# Antibody mutations against a 4Fe-4S ferredoxin-type protein

The target is a bacterial 4Fe-4S ferredoxin-type domain-containing protein.

Target sequence: MAAKGRITVNEAYCKSCGLCVAACPKHVLRISDHLNARGYRPSEQFTEGCIACSMCAMSCPDACIEVYRIKED

Starting antibody Fv, with VH and VL each numbered sequentially: VH: QITLKESGPTLVKPTQTLTLTCTFSGFSLSTIGADVSWIRQPPGKALEWLASIHSFGFEFNNPSLKSRLTVTKDTSKNQVVLTMTNMDPVDTATYYCARVGPTTRGSTAFDIWGQGTLVTVSS VL: DIQMTQSPSSLSTSVGDRVTITCRASQDIYDVLAWYQQKPGKAPKLLIYAADRLESGVASRFSGSGSGTDFTFTISSLQPEDVATYFCQQGRDLPLTFGQGTKLEIK

Computed backbone of the complex, before any changes:
């Protein structure tokens, strides 16, 4: 039974490296179309399907990503 | 420069197990985000996604075929292997392996395909 | 599962004509749609990803548009080498699903 998850990105520190996008086995992340204050396009979760595996967070060199497990009843 | 090639039997009998191998050149299966899928196409019909394996070893199978499918990888040989049990004539199709590339990753689009191998299931 | 429905199923037109093919998803897929060209006996070739982004090395006469559930693929001026079957594919949810295809021919 796959867990449900959600991620958040600290956009101020994201430098658009794309490693989190590459690491996601469910392909729920992308590089956004907006710019942060430093001129980078931060990553974002754009669709459902996160399984809370944390591969994205572990792959982020700037420690920008938090993963939350969503309890389902 | 980057190529995928399917290999395996072209003729199997009903109830037999099919084993197909996808061999990669020009990139490594150990590359983060190197997602590989098996996709089949019955003659004259739409493509059907079968299974995927992510570089970290996460596997996803089409639920309609889940009990019949196993996908494994051998990073030392740069190969992905599909095993499909209990073959039936309706499984006759061209079988492809395909990759989601670095620029298509956020859209899950396959930028490189193998040439395909026709597998016929017949008595 | 997300169903992908293409229209038309076949199309015959003249060199130089504008070709339009549509694809409809049964659920919102945002912009997560790809278009492929497939010639007989060959593997599909990726033309468009993320609904409107042209794959590297693909001719500029090919384009895509749309979001949500309704998507359009266009060839601005049909060339003889464009005779093929064209497929859409959604990439939002597993199982990944493909349209049934549109066979394009020249009169």
């Amino acid at each position: 039974m796959a867990a449900k998850g959600r991620i958040t990105v600290n956009e101020a520190y994201c430098k658009s490296c794309g490693l989190c996008v590459a690491a996601c086995p469910k392909h729920v992340l992308r590089i956004s179309d907006h710019l942060n204050a430093r001129g980078y396009r931060p990553s974002e979760q754009f669709t459902e399907g996160c399984i809370a595996c944390s591969m994205c967070a572990m792959s982020c060199p700037d420690a920008c990503i938090e993963v939350y497990r969503i309890k389902e009843d | 420069q980057i190529t995928l090639k399917e290999s395996g039997p072209t003729l199997v009998k009903p109830t037999q197990t099919l084993t197909l191998t996808c061999t990669f050149s020009g990139f490594s299966l150990s590359t983060i985000g190197a997602d590989v899928s098996w996709i089949r196409q019955p003659p004259g019909k739409a493509l059907e996604w079968l299974a995927s394996i992510h570089s970290f070893g996460f596997e996803f199978n089409n639920p309609s075929l889940k009990s019949r499918l196993t996908v494994t990888k051998d990073t030392s040989k740069n190969q992905v292997v599909l095993t499909m049990t209990n073959m039936d004539p309706v499984d006759t199709a061209t079988y492809y392996c395909a990759r989601v590339g670095p620029t298509t990753r956020g859209s899950t689009a396959f930028d490189i395909w193998g040439q395909g191998t026709l597998v016929t299931v017949s008595s | 599962d997300i169903q992908m429905t293409q229209s038309p199923s076949s199309l015959s037109t003249s060199v130089g004509d504008r070709v339009t093919i549509t694809c409809r998803a049964s659920q919102d897929i945002y912009d997560v749609l790809a278009w492929y060209q497939q010639k007989p006996g060959k593997a599909p070739k990726l033309l468009i990803y993320a609904a409107d982004r042209l794959e590297s090395g693909v001719a500029s006469r090919f384009s895509g548009s749309g979001s949500g559930t309704d998507f359009t693929f266009t060839i601005s001026s049909l060339q003889p080498e464009d005779v093929a079957t064209y497929f859409c594919q959604q990439g939002r949810d597993l199982p990944l699903t493909f349209g049934q295809g549109t066979k394009l021919e020249i009169k």

All structures and binding effects described here are predicted, not measured.

## VL Tyr30Asn

With the starting design as the reference, what does VL Tyr30Asn do?

It is predicted to weaken binding. In CDR-L1, the tyrosine rests against target Phe46 and Thr47. The mutant cannot be placed reliably, but a small amide probably covers that surface less well than a ring.

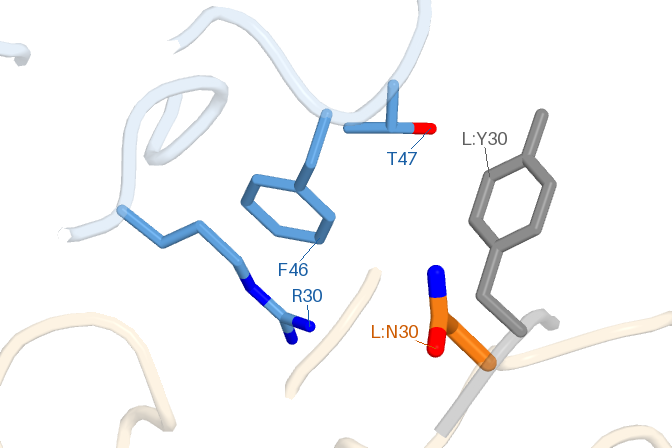
VL Tyr30Asn, with the old side chain gray, the new one orange, and target Arg30, Phe46 and Thr47 blue. Only one of the repeated predictions is pictured each time, with dashes for its possible hydrogen bonds; the text goes by what most predictions agree on, which may be fewer bonds.

## VH Phe56Leu

Can leucine stand in for VH Phe56 in CDR-H2?

The mutant scores below the reference. Phenylalanine touches target Ala23 and Met55, while leucine's contacts are uncertain. Both are hydrophobic, so shape may matter here.

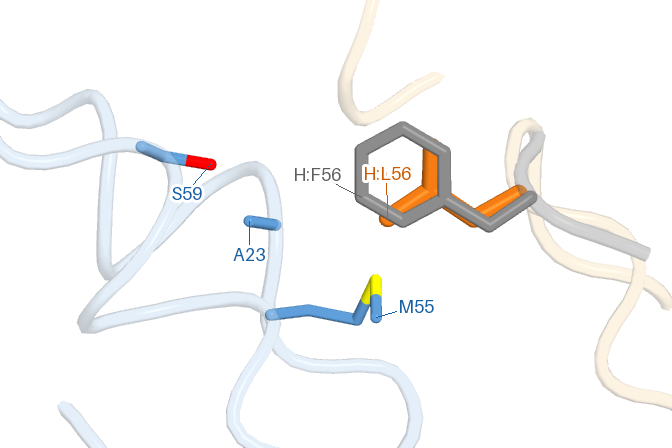
VH Phe56Leu with target Ala23, Met55 and Ser59.

## VH Thr104Leu

How does VH Thr104Leu, in CDR-H3, fare?

Predicted affinity increases, and this mutant becomes the reference. Threonine has no stable contact, whereas leucine lies against target Ile31 and the two backbones form a hydrogen bond. Neighboring VH Arg105 leaves target Val21 and gains a salt bridge to target Asp33, although it also meets the like-charged target Arg30. The benefit may come from both hydrophobic contact and a reseated loop.

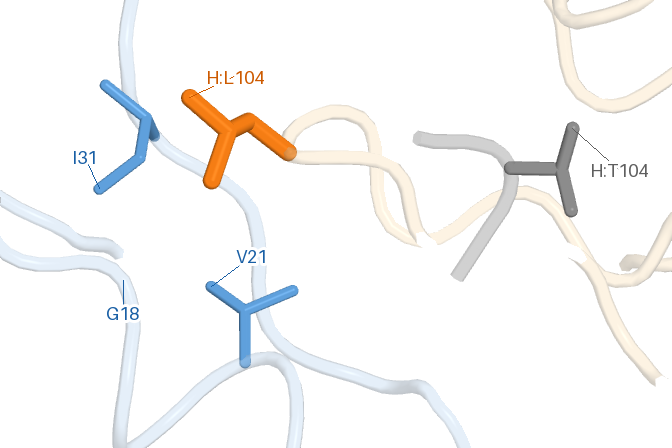
VH Thr104Leu with target Gly18, Val21 and Ile31, the old binder overlaid on the new pose.

## VH Phe58Met

What if flexible methionine replaces VH Phe58?

Predicted affinity decreases sharply. This CDR-H2 ring sits against target Pro25, Ile51 and Cys53. The mutant yields no dependable structure, but a thin chain plausibly fills this nonpolar patch less well.

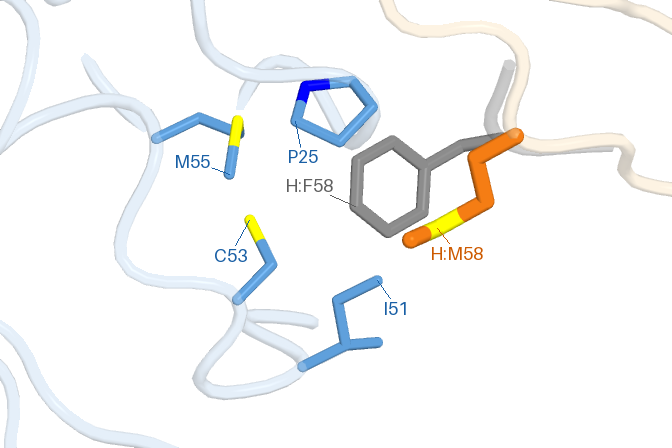
VH Phe58Met overlaid on the earlier pose, with target Pro25, Ile51, Cys53 and Met55.

## VH Asp35Leu

What follows from removing a CDR-H1 charge with VH Asp35Leu?

The mutant scores far below the reference. Aspartate hydrogen-bonds to target His27. How the mutant sits is unclear, but a leucine side chain cannot make that bond, which likely contributes to the loss.

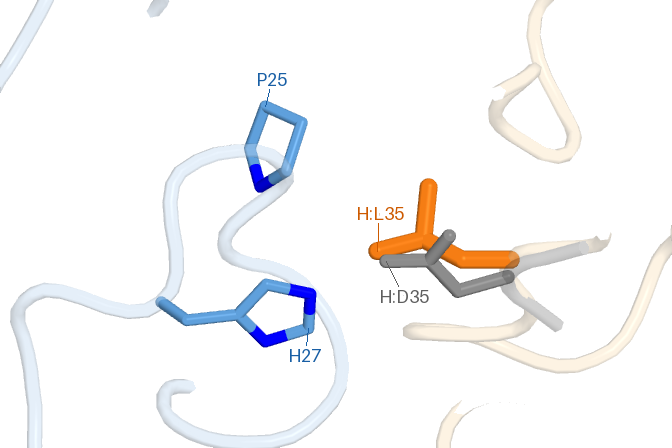
VH Asp35Leu overlaid on the earlier pose, with target Pro25 and His27.

## VL Val32Leu

Does the extra carbon of VL Val32Leu matter?

It is predicted to weaken binding greatly. The CDR-L1 valine contacts target Phe46. A longer, differently branched side chain may not fit there, though no trustworthy model of the mutant confirms this.

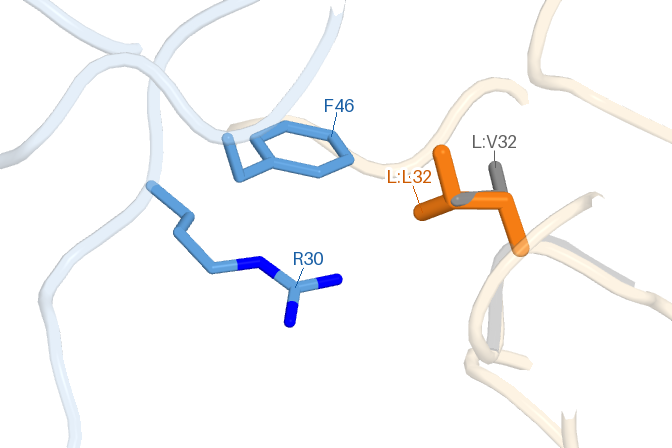
VL Val32Leu overlaid on the earlier pose, with target Arg30 and Phe46.

## VH Asp35Glu

What happens when VH Asp35Glu lengthens the acidic side chain?

The mutant scores above the reference and replaces it. Glutamate keeps the hydrogen bond to target His27, while VH His54 loses contact with target Ala23 and Cys24. No new contact explains the gain, but the longer reach may improve the bond's geometry.

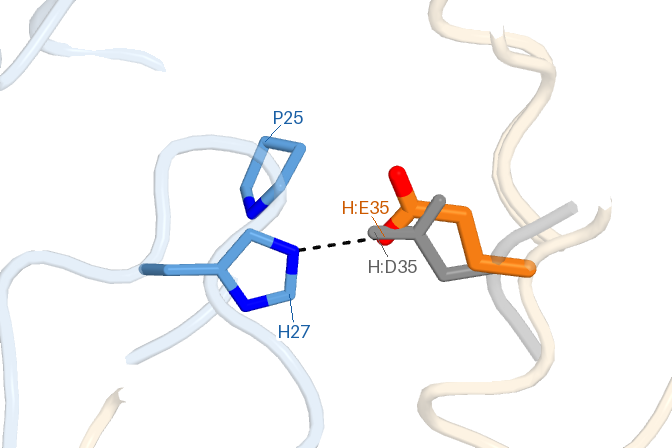
VH Asp35Glu with target Pro25 and His27.

## VH Val100Trp

What is the effect of enlarging VH Val100 to tryptophan?

Predicted affinity decreases steeply. The CDR-H3 valine only grazes target His27, and tryptophan presses against it. Added contact need not help: the bulky ring may crowd the histidine that VH Glu35 engages.

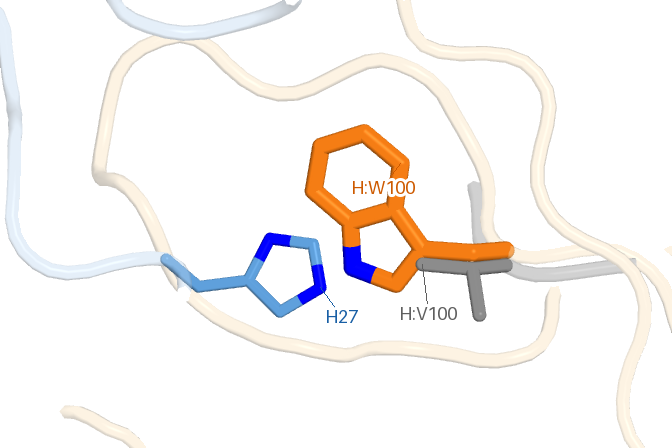
VH Val100Trp with target His27.

## VH Phe58Leu

How does branched leucine compare with VH Phe58?

It scores far below the reference. Phenylalanine spans target Pro25, Ile51, Cys53 and Met55, but leucine reaches only Pro25. Together with the methionine result, this suggests that the patch needs the breadth of a ring.

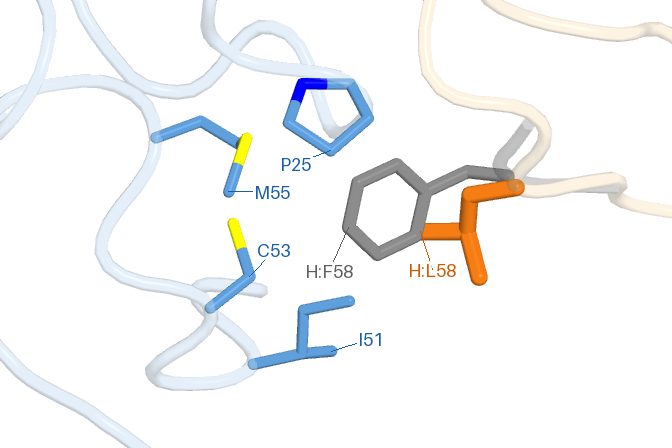
VH Phe58Leu with target Pro25, Ile51, Cys53 and Met55.

## VH Gly106Gln

What comes of adding a side chain through VH Gly106Gln?

The mutation is predicted to weaken binding. This CDR-H3 glycine skims target Val21, His27, Leu29, Arg30 and Phe46. Glutamine leans on target Arg30, and VH Arg105 loses a hydrogen bond to the backbone of target Ile31. A side chain here probably displaces the loop.

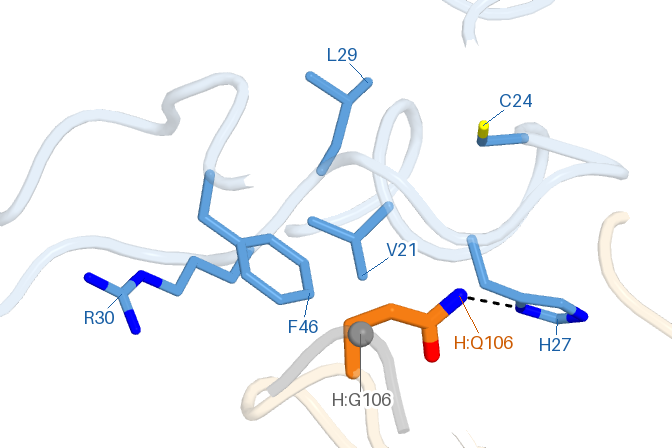
VH Gly106Gln with target Val21, Cys24, His27, Leu29, Arg30 and Phe46.

## VH Ser107Gly

What comes of removing a side chain through VH Ser107Gly?

The mutation is predicted to strengthen binding and joins the reference. Serine has no lasting contact, but glycine's backbone hydrogen-bonds to that of target His27. Glycine's flexibility may permit this pairing, which seems to outweigh a lost hydrogen bond between VL Arg92 and target Thr47.

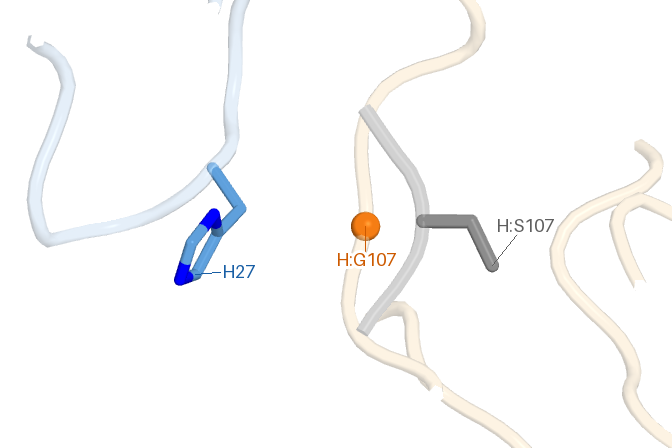
VH Ser107Gly with target His27.

## VH Glu35Asn

Can neutral, polar asparagine take over from VH Glu35?

Predicted affinity decreases greatly. Glutamate hydrogen-bonds to target His27, and the mutant's placement is unresolved. Asparagine can form hydrogen bonds but is shorter and uncharged, so the variants here point to both charge and reach.

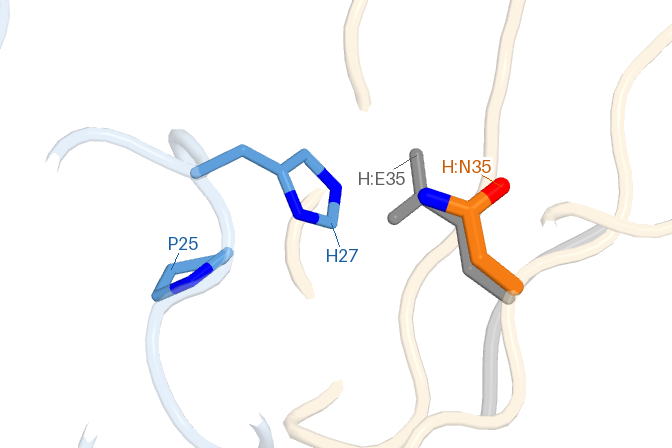
VH Glu35Asn overlaid on the earlier pose, with target Pro25 and His27.

## VH His54Tyr

How does the larger CDR-H2 ring of VH His54Tyr fare?

It scores below the reference. Tyrosine retains histidine's contact with target Pro25, and also touches target Ala23 and hydrogen-bonds to its backbone. These added contacts do not explain the decline.

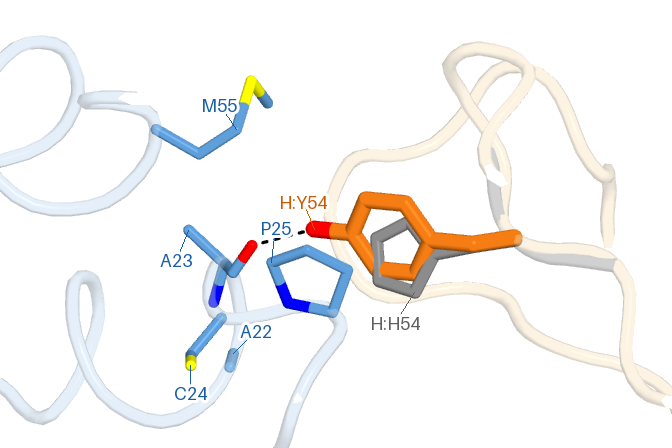
VH His54Tyr with target Ala22, Ala23, Cys24, Pro25 and Met55.

## VH Thr108Arg

What does the long, positive side chain of VH Thr108Arg do?

Predicted affinity is essentially unchanged, so the reference keeps threonine, which just brushes target His27. Arginine lies against that histidine and hydrogen-bonds to it and to the backbone of target Pro25. VH Glu35 and Gly107 also gain contacts with the histidine. The cost of ordering and desolvating arginine may cancel these gains.

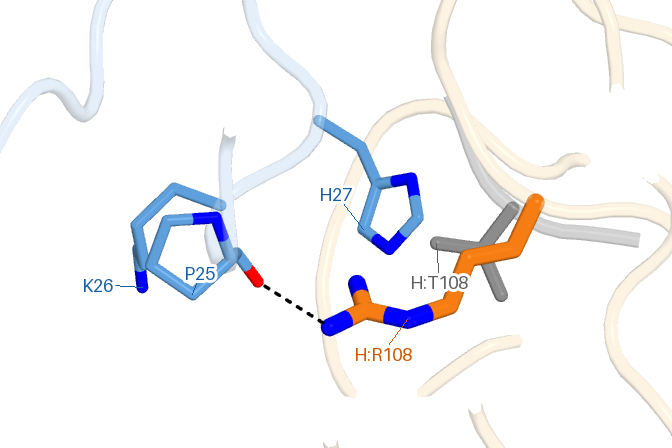
VH Thr108Arg with target Pro25, Lys26 and His27.

## VH Gly107Gln

What if glutamine replaces VH Gly107?

The mutant scores far below the reference. The backbone bond to target His27 disappears, glutamine finds no steady partner, and VH Leu104 stops packing against target Ile31. VH Thr108 gains contact with target His27 and VL Arg92 regains its bond to target Thr47, apparently without compensating. Like serine, glutamine may hinder the backbone shape that glycine allows.

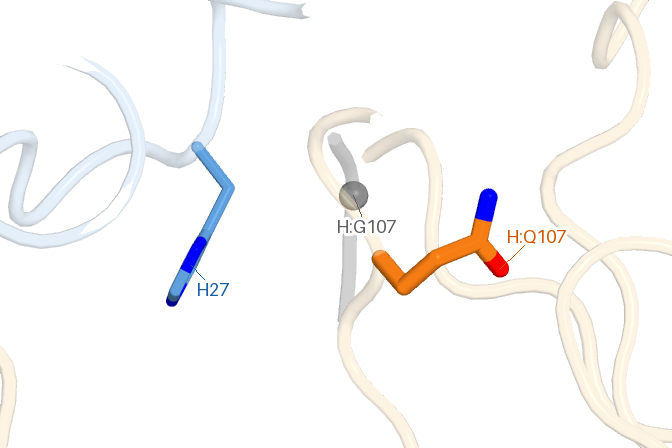
VH Gly107Gln with target His27.

## VH Gly106Leu

How does a hydrophobic side chain, from VH Gly106Leu, affect the loop?

It is predicted to weaken binding severely. Leucine holds none of glycine's light contacts. The backbone bonds from VH Leu104 to target Ile31 and from VH Gly107 to target His27 both vanish, and VH Leu104 now touches target Gly18. As with glutamine, there seems to be too little room.

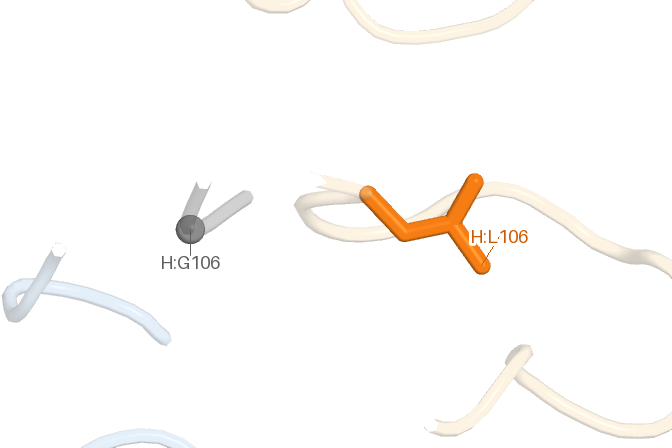
VH Gly106Leu, with the old binder overlaid on the new pose.

## VL Arg92Lys

Does exchanging positive side chains through VL Arg92Lys matter?

The mutant scores about level with the reference and is not kept. The CDR-L3 arginine rests on target Thr47, which lysine scarcely reaches, so that contact probably contributes little.

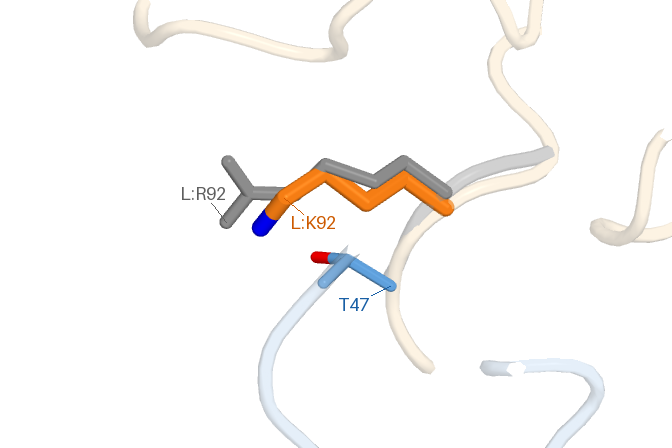
VL Arg92Lys with target Thr47.

## VH Phe56Ile

Can isoleucine stand in for VH Phe56?

Predicted affinity stays about the same, and the reference is unchanged. Isoleucine keeps the contact with target Met55 and adds target Pro25, while VH Phe58 loses its own contact with that methionine. This may be an even trade. A ring thus seems dispensable here, although leucine scores below phenylalanine in the starting design.

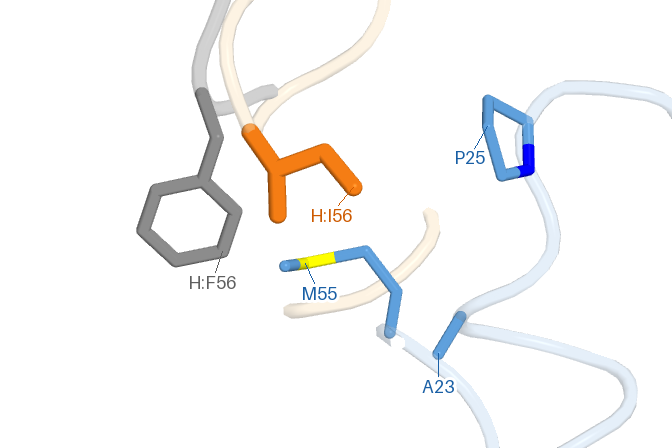
VH Phe56Ile with target Ala23, Pro25 and Met55.

## VH Asp35Glu, Thr104Leu and Ser107Gly together

The best design carries these three mutations and scores far above the start, with moderate confidence in its modelled interface.

Final sequence: VH: QITLKESGPTLVKPTQTLTLTCTFSGFSLSTIGAEVSWIRQPPGKALEWLASIHSFGFEFNNPSLKSRLTVTKDTSKNQVVLTMTNMDPVDTATYYCARVGPTLRGGTAFDIWGQGTLVTVSS VL: DIQMTQSPSSLSTSVGDRVTITCRASQDIYDVLAWYQQKPGKAPKLLIYAADRLESGVASRFSGSGSGTDFTFTISSLQPEDVATYFCQQGRDLPLTFGQGTKLEIK

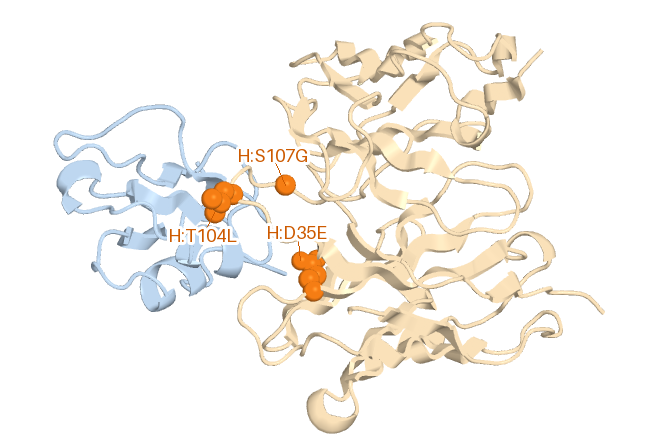
The final complex, with the target pale blue, the binder pale orange, and side chains that differ from the start as orange spheres.

The predictions favor a binder that engages target His27 twice, through an acid at VH 35, preferably glutamate, and through the backbone of a glycine at VH 107. They also favor leucine at VH 104 against target Ile31, with VH Arg105 reaching target Asp33, and a glycine at VH 106 that appears to let CDR-H3 lie close.

For nonpolar contact, they favor phenylalanine at VH 58 across target Pro25, Ile51, Cys53 and Met55, and VL Tyr30 and Val32 against target Phe46. VH 56 tolerates isoleucine, VH 108 arginine and VL 92 lysine, without predicted gain.

The changes to avoid are neutral residues at VH 35, side chains at VH 106 or 107, ring loss at VH 58 or VL 30, leucine at VH 56, and extra bulk at VH 54, VH 100 or VL 32, even when it adds contacts.